Biochemist: The target is a tetratricopeptide repeat protein from Alteromonadales: MNQPPHYEKVLDLALEIVNAEDKTLEWQAYNQLNLICKTHENSDLDHPFQWETLGDYTRDPEKALPIYFKALNLASLKGFTDYIASINLAISEQYKELSNFDKAWEYANLAQESAVKLSNLSLKQEISEMLIELSKST

The starting nanobody, numbered sequentially, is: QVQLQESGGGLVQAGGSLRLSCAASGSGIQPRYMTWYRQAPGKQREWVATMNSRFRKFYASSVEGRFTLSRDNAKNTVYLQMNSLKPEDTAVYYCNLFTGRSIYWGQGTQVTVSS

Folding the sequences together gives this model.
Amino acid sequence: MNQPPHYEKVLDLALEIVNAEDKTLEWQAYNQLNLICKTHENSDLDHPFQWETLGDYTRDPEKALPIYFKALNLASLKGFTDYIASINLAISEQYKELSNFDKAWEYANLAQESAVKLSNLSLKQEISEMLIELSKST
Amino acid sequence: QVQLQESGGGLVQAGGSLRLSCAASGSGIQPRYMTWYRQAPGKQREWVATMNSRFRKFYASSVEGRFTLSRDNAKNTVYLQMNSLKPEDTAVYYCNLFTGRSIYWGQGTQVTVSS
């Protein structure tokens, strides 16, 4: 299976963000991650992994949603069902944070549909937990 | 307050297996990012494996196919299953967990693989 084209650098930047001791270091790593995504957008090196990762570290849900939709479109085009599932869950999380429970429910169900044939039990569990939580909010 | 407890290290013959654990104590903690590093005497700390916040797993090429990450959310514990161990895997293994609020490091657990 082919690794995402920038997976080592994207992973390194994500680890810099999570291990950052101050906001300046965190922001520098985030900006480098954003640059990778923007530089390779619509090229042969474009991939849902870097866009999903960028979205995961974008704190504002309104800014994260367009990033996740770019990741979702790429994952759908490439037929990457594991990315389709995780990105739909991420979109659901953003809509929940924005108190848009109808859309949060919709995308959590799309994540579950995409995850049916996956062997990733942790992701399936997270999707199920989201659906349970949202059922209590509606 | 979160505390990490690493365990599962020890002495094993080459070709053997060990399962390392990194347990986080504290109610409601769910790791978003988990990384194992190792450091052999006289060498720089080396990345071994990472599970990201979407449960994607990445491994250093030296361990891919032999090491497997997993987690148990109910116990707030992440695992590194190490199979087909080699003497060059001898090192102190450290876990690093990110929970969305804080970064936690373990104290390390010694793995020694005899030939």

Structural biologist: Every structure and binding effect here comes from computational prediction, not measurement.

Biochemist: What happens with the binder edits tyrosine 33 to glutamine and glycine 100 to leucine?

Structural biologist: Tyr33, in CDR1, rests on target Leu11, Ala14, Val18 and Tyr57; Gly100, in CDR3, has no steady partner. The mutant badly underperforms in silico, with no reliable placement. Losing a ring from that hydrophobic patch may be responsible.

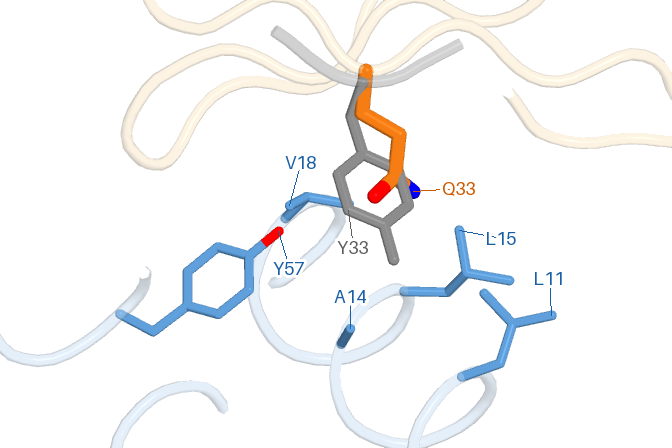
Tyrosine 33 to glutamine, overlaid on the earlier pose near Leu11 and Tyr57, with the old side chain gray, the new orange and target residues blue. Here and below, any dashes link polar atoms that lie close in one sampled model; a bond that most other predictions lack is treated as absent in the text.

Biochemist: And tyrosine 33 to tryptophan with arginine 56 to tryptophan?

Structural biologist: Tyr33 covers that patch, while Arg56, in CDR2, pairs with target Glu52 and Asp82. The modelled interaction gets stronger, making this the parent sequence for further edits. The binder shifts: Trp56 reaches target Met1 and Pro4, and Trp33 combines packing with a hydrogen bond to target Asp56, which plausibly helps.

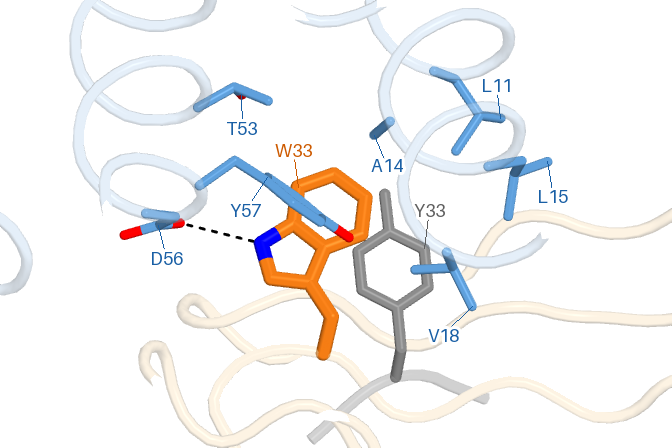
Tyrosine 33 to tryptophan, near target Leu11, Asp56 and Tyr57.

Biochemist: Glutamine 30 to arginine with phenylalanine 55 to glycine?

Structural biologist: Gln30 touches target Glu93; Phe55 lies against target Ser122, Leu123 and Glu126. This is a far poorer predicted binder. Arg30 gains salt bridges to target Glu126 and Glu133, but they apparently cannot offset the missing ring.

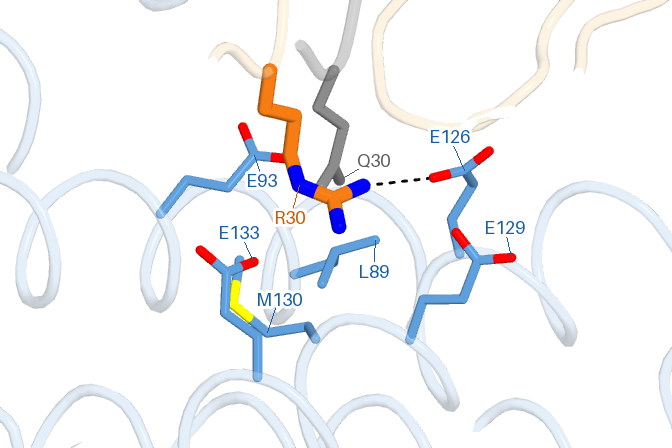
Glutamine 30 to arginine, near target Glu93, Glu126 and Glu133.

Biochemist: What about tryptophan 33 to phenylalanine, tryptophan 56 to phenylalanine and isoleucine 103 to threonine?

Structural biologist: On the target, Trp33 bonds to Asp56, Trp56 meets Met1 and Pro4, and Ile103 touches Val18. The modelled interaction gets much weaker, and no dependable pose emerges. Reduced hydrophobic surface and the lost hydrogen bond could both contribute.

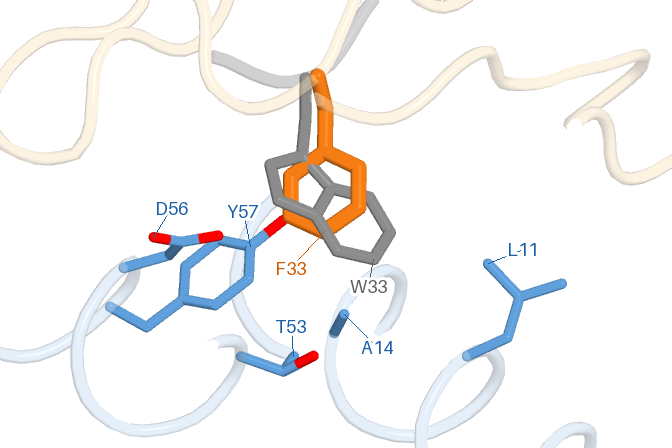
Tryptophan 33 to phenylalanine, near target Asp56 and Tyr57.

Biochemist: Glutamine 30 to arginine again, with methionine 34 to threonine?

Structural biologist: Gln30 touches target Glu93; Met34 has no stable contact. The mutant outperforms in silico and becomes the parent sequence. Arg30 stays against Glu93, Thr34 has no partner, and binder Asn73 bonds to target Ser122's backbone. Positive charge probably suits this acidic area, suggesting Gly55 caused the earlier loss.

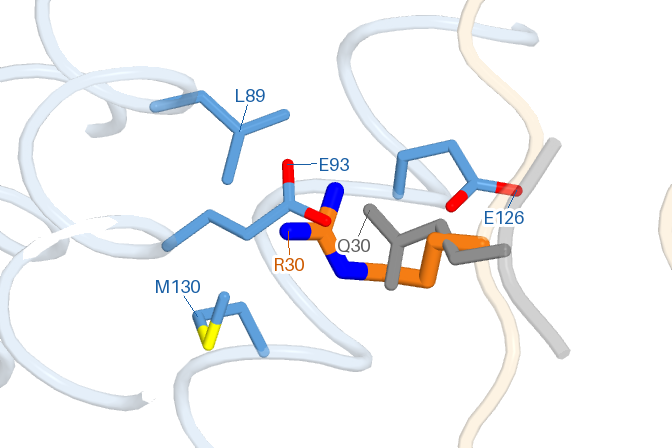
Glutamine 30 to arginine, near target Glu93 and Glu126.

Biochemist: Tryptophan 56 to leucine plus phenylalanine 58 to isoleucine?

Structural biologist: Trp56 now sits on target Tyr83, and Phe58 on target Tyr7, Leu11 and Phe49. This underperforms in silico. Both replacements reach Tyr7, but their Tyr83 and Phe49 contacts disappear, perhaps leaving too little packing.

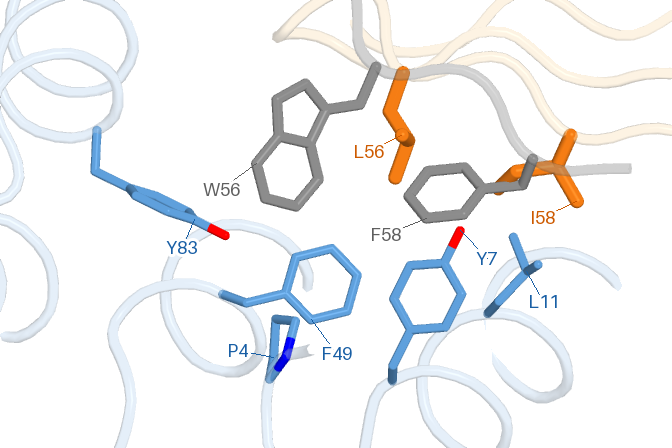
Tryptophan 56 to leucine and phenylalanine 58 to isoleucine, near target Tyr7, Phe49 and Tyr83.

Biochemist: How about glycine 28 to lysine, serine 102 to glycine and isoleucine 103 to valine?

Structural biologist: Only Ile103 has a steady partner, target Val18. The result is a better predicted binder and the new parent sequence. Lys28 grazes target Glu129, Val103 grazes target Arg59, and Gly102 has no partner. Binder Arg32 rearranges its hydrogen bonds, but the contacts offer no clear explanation.

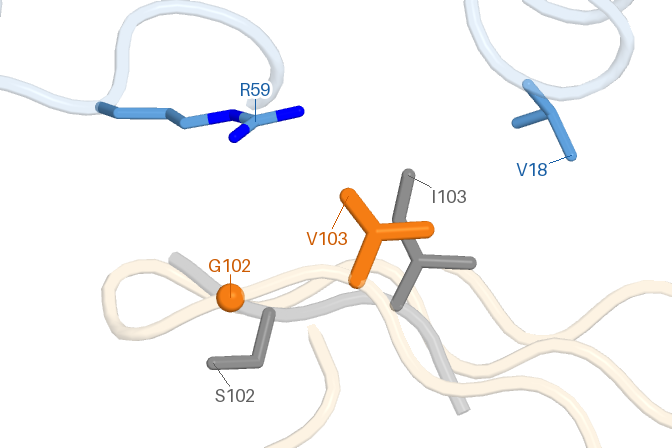
Isoleucine 103 to valine and serine 102 to glycine, near target Val18 and Arg59.

Biochemist: Arginine 54 to glycine with phenylalanine 58 to glutamate?

Structural biologist: Arg54 pairs with target Glu52 and lies along Tyr83 and Ser86; Phe58 covers target Tyr7 and Leu11. The modelled interaction gets far weaker. Gly54 loses the salt bridge, and Glu58 bonds to Tyr7 but leaves Leu11. Added negative charge probably suits this acidic target poorly.

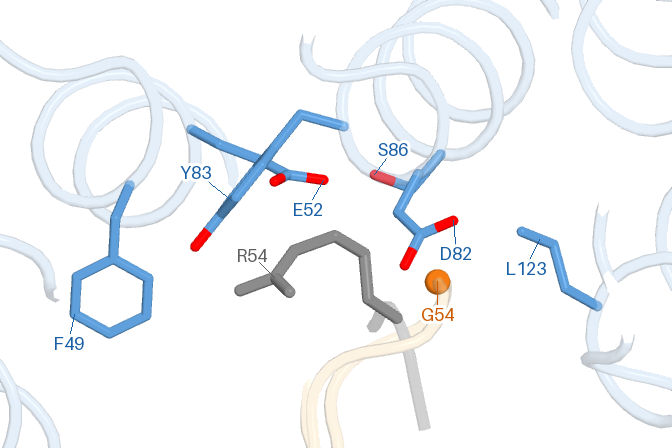
Arginine 54 to glycine, near target Glu52, Tyr83 and Ser86.

Biochemist: And arginine 54 to tyrosine with arginine 101 to isoleucine?

Structural biologist: These arginines form salt bridges with target Glu52 and Glu97, respectively. The mutant is a poorer predicted binder. Tyr54 hydrogen-bonds to Glu52 and Ile101 still touches Glu97, suggesting that charge matters beyond contact alone.

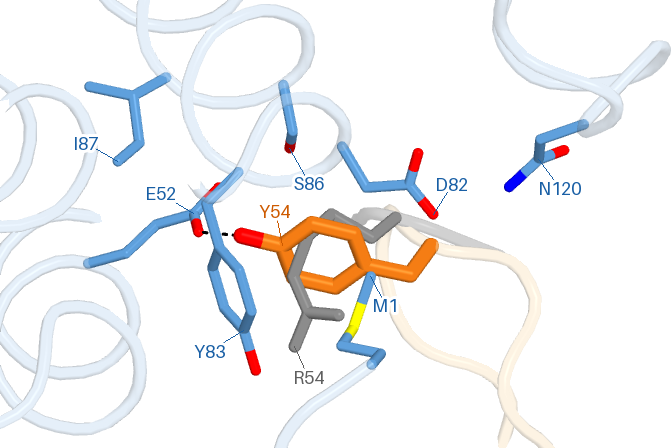
Arginine 54 to tyrosine, near target Glu52 and Tyr83.

Biochemist: Phenylalanine 58 to isoleucine with phenylalanine 98 to valine?

Structural biologist: Phe58 contacts target Tyr7 and Leu11; Phe98 contacts target Ile17 and Tyr57. This outperforms the parent sequence in silico and replaces it. Ile58 keeps both partners and Val98 keeps Tyr57. Binder Arg32 gains salt bridges to target Glu52 and Asp56, and Arg30 to target Glu93, so smaller side chains may let CDR1 settle differently.

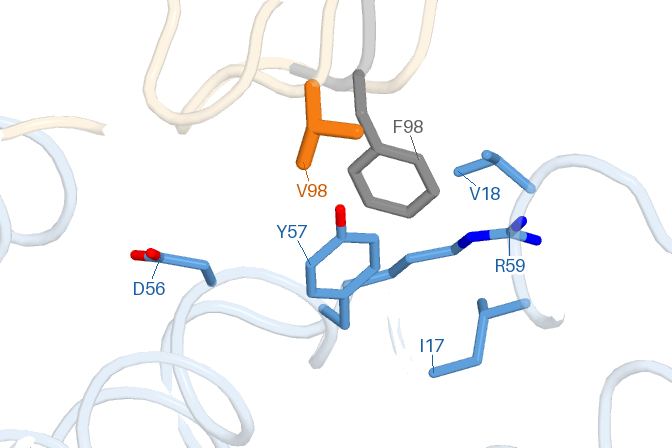
Phenylalanine 98 to valine, near target Ile17 and Tyr57.

Biochemist: What of arginine 30 to glutamine and serine 53 to arginine?

Structural biologist: Arg30 pairs with target Glu93 and Glu133; Ser53 bonds to target Glu52. Predicted binding is about the same, so the parent sequence stays. Arg53 bridges to target Asp56 and Glu93, possibly offsetting salt bridges lost at binder positions 30 and 32.

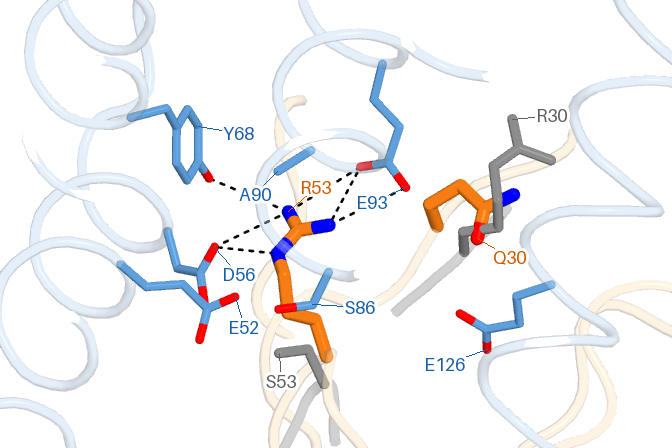
Serine 53 to arginine and arginine 30 to glutamine, near target Asp56 and Glu93.

Biochemist: Asparagine 52 to serine with phenylalanine 55 to leucine?

Structural biologist: Binder Asn52 brushes target Phe49, while Phe55 covers target Ser122, Leu123 and Glu126. In silico, the mutant underperforms heavily. Ser52 has no steady partner and Leu55 only skims the surface, again pointing to the ring.

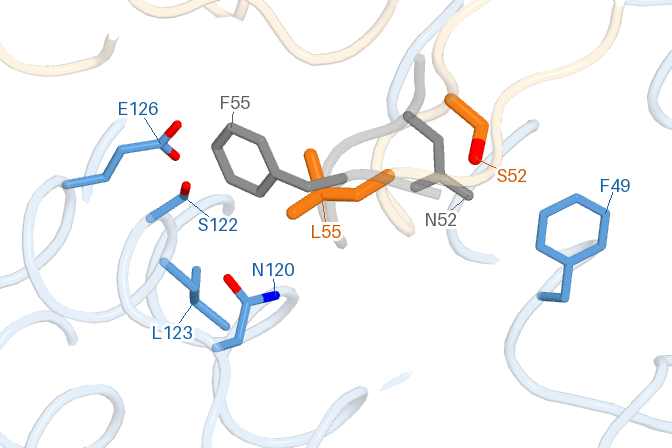
Phenylalanine 55 to leucine and asparagine 52 to serine, near target Phe49 and Leu123.

Biochemist: Arginine 30 to leucine, arginine 32 to proline and glycine 100 to asparagine?

Structural biologist: Both arginines engage target acids, and Gly100's backbone bonds to target Gln94. This is a much poorer predicted binder, with no trustworthy pose. Lost charge is a likely cause, and proline may distort CDR1.

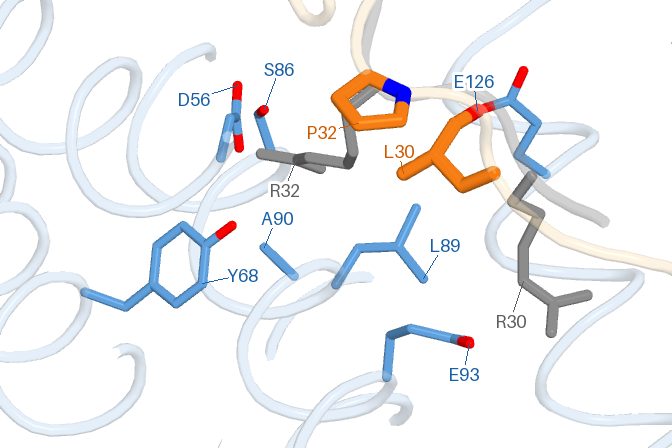
Arginine 30 to leucine and arginine 32 to proline, near target Asp56 and Glu93.

Biochemist: Arginine 32 to asparagine with phenylalanine 55 to histidine?

Structural biologist: Arg32 pairs with target Glu52 and Asp56; Phe55 occupies the target's Leu123 patch. The modelled interaction is essentially unchanged, and the parent sequence stays. Asn32 still touches Asp56, while His55 preserves ring packing and bonds to target Glu126, perhaps compensating for the lost bridges.

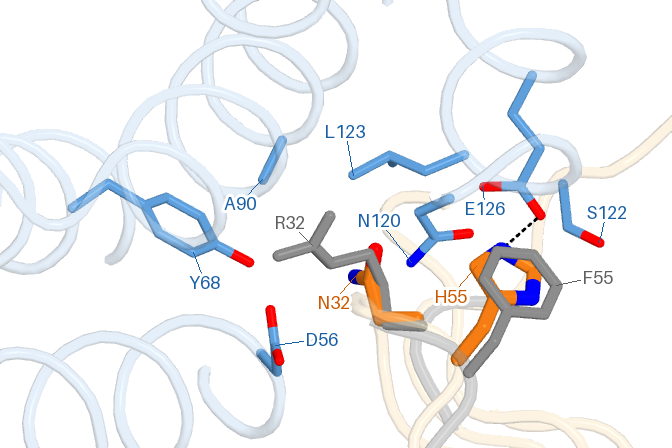
Phenylalanine 55 to histidine and arginine 32 to asparagine, near target Asp56, Leu123 and Glu126.

Biochemist: How about arginine 30 to tryptophan, tryptophan 56 to tyrosine and isoleucine 58 to methionine?

Structural biologist: On the target, Arg30 engages Glu93 and Glu133, Trp56 touches Tyr7, and Ile58 touches Tyr7 and Leu11. The mutant greatly underperforms in silico and cannot be placed reliably. A bulky neutral ring among acids may hurt, though no edit is isolated.

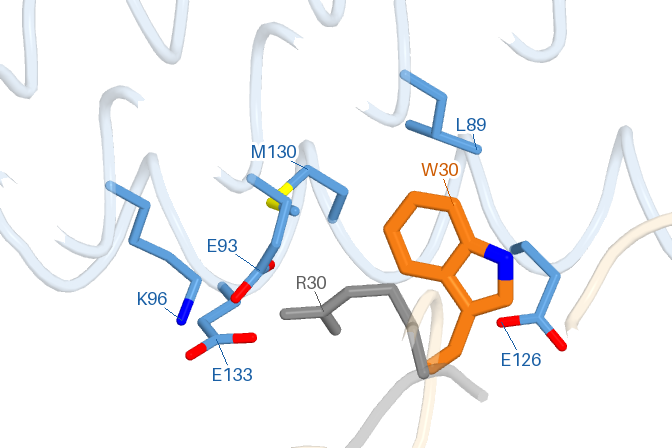
Arginine 30 to tryptophan, near target Glu93 and Glu133.

Biochemist: Tryptophan 33 to proline with arginine 101 to alanine?

Structural biologist: Trp33 spans target Leu11, Phe49, Thr53, Asp56 and Tyr57; Arg101 pairs with target Glu97. The modelled interaction gets much weaker. The binder moves, Pro33 keeps only Tyr57, and Ala101 loses the salt bridge, probably removing two anchors together.

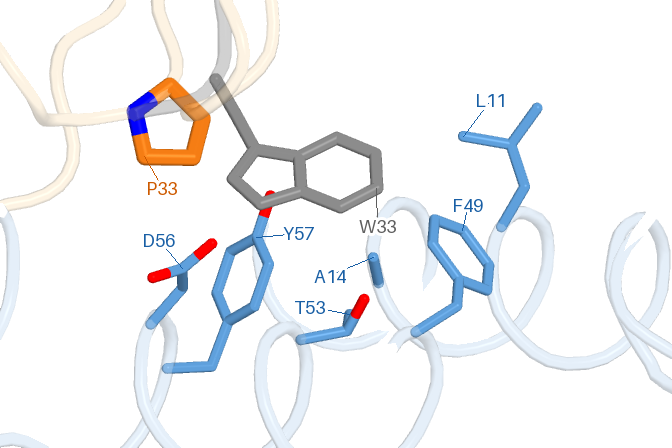
Tryptophan 33 to proline, near target Leu11, Asp56 and Tyr57.

Biochemist: Arginine 30 to lysine with phenylalanine 55 to leucine?

Structural biologist: Arg30 bridges target Glu93 and Glu133; Phe55 covers the target's Leu123 patch. A far poorer predicted binder results. Lys30 bonds only to target Glu126's backbone, and Leu55 misses Leu123, so retaining charge and hydrophobicity seems insufficient without matching shape.

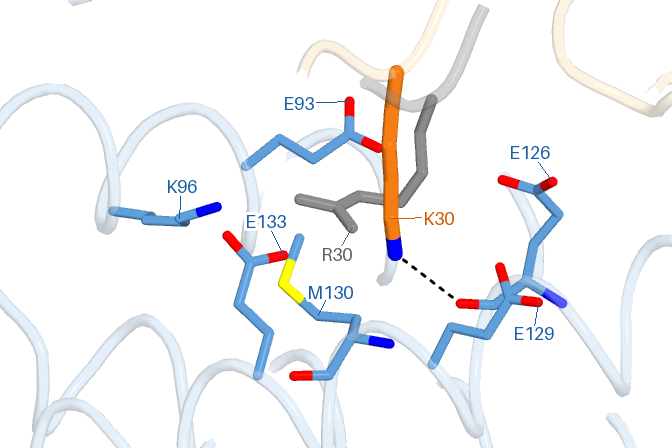
Arginine 30 to lysine, near target Glu93, Glu126 and Glu133.

Biochemist: Which design comes out best?

Structural biologist: The parent sequence carrying Lys28, Arg30, Trp33, Thr34, Trp56, Ile58, Val98, Gly102 and Val103. It has a confidently modelled interface and is a far better predicted binder than the start: QVQLQESGGGLVQAGGSLRLSCAASGSKIRPRWTTWYRQAPGKQREWVATMNSRFWKIYASSVEGRFTLSRDNAKNTVYLQMNSLKPEDTAVYYCNLVTGRGVYWGQGTQVTVSS

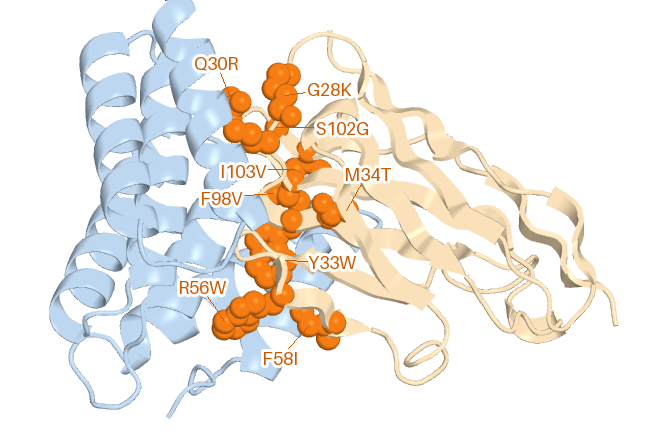
The final complex, target pale blue and binder pale orange, with side chains that differ from the start as orange spheres.

Biochemist: So what does this target want?

Structural biologist: Because edits come in groups, individual roles are inferred. The predictions favor arginines facing target acids: binder position 30 at Glu93 and Glu133, 32 at Glu52 and Asp56, 54 at Glu52, and 101 at Glu97. They also favor tryptophan at 33 for packing and hydrogen bonding, and phenylalanine or histidine at 55 against target Leu123. Hydrophobic residues at 56, 58 and 98 complete the interface, with room for smaller ones at the latter two. Avoid proline at 32 or 33, glutamate at 58, removing the ring at 55, and giving up salt bridges without compensating contacts.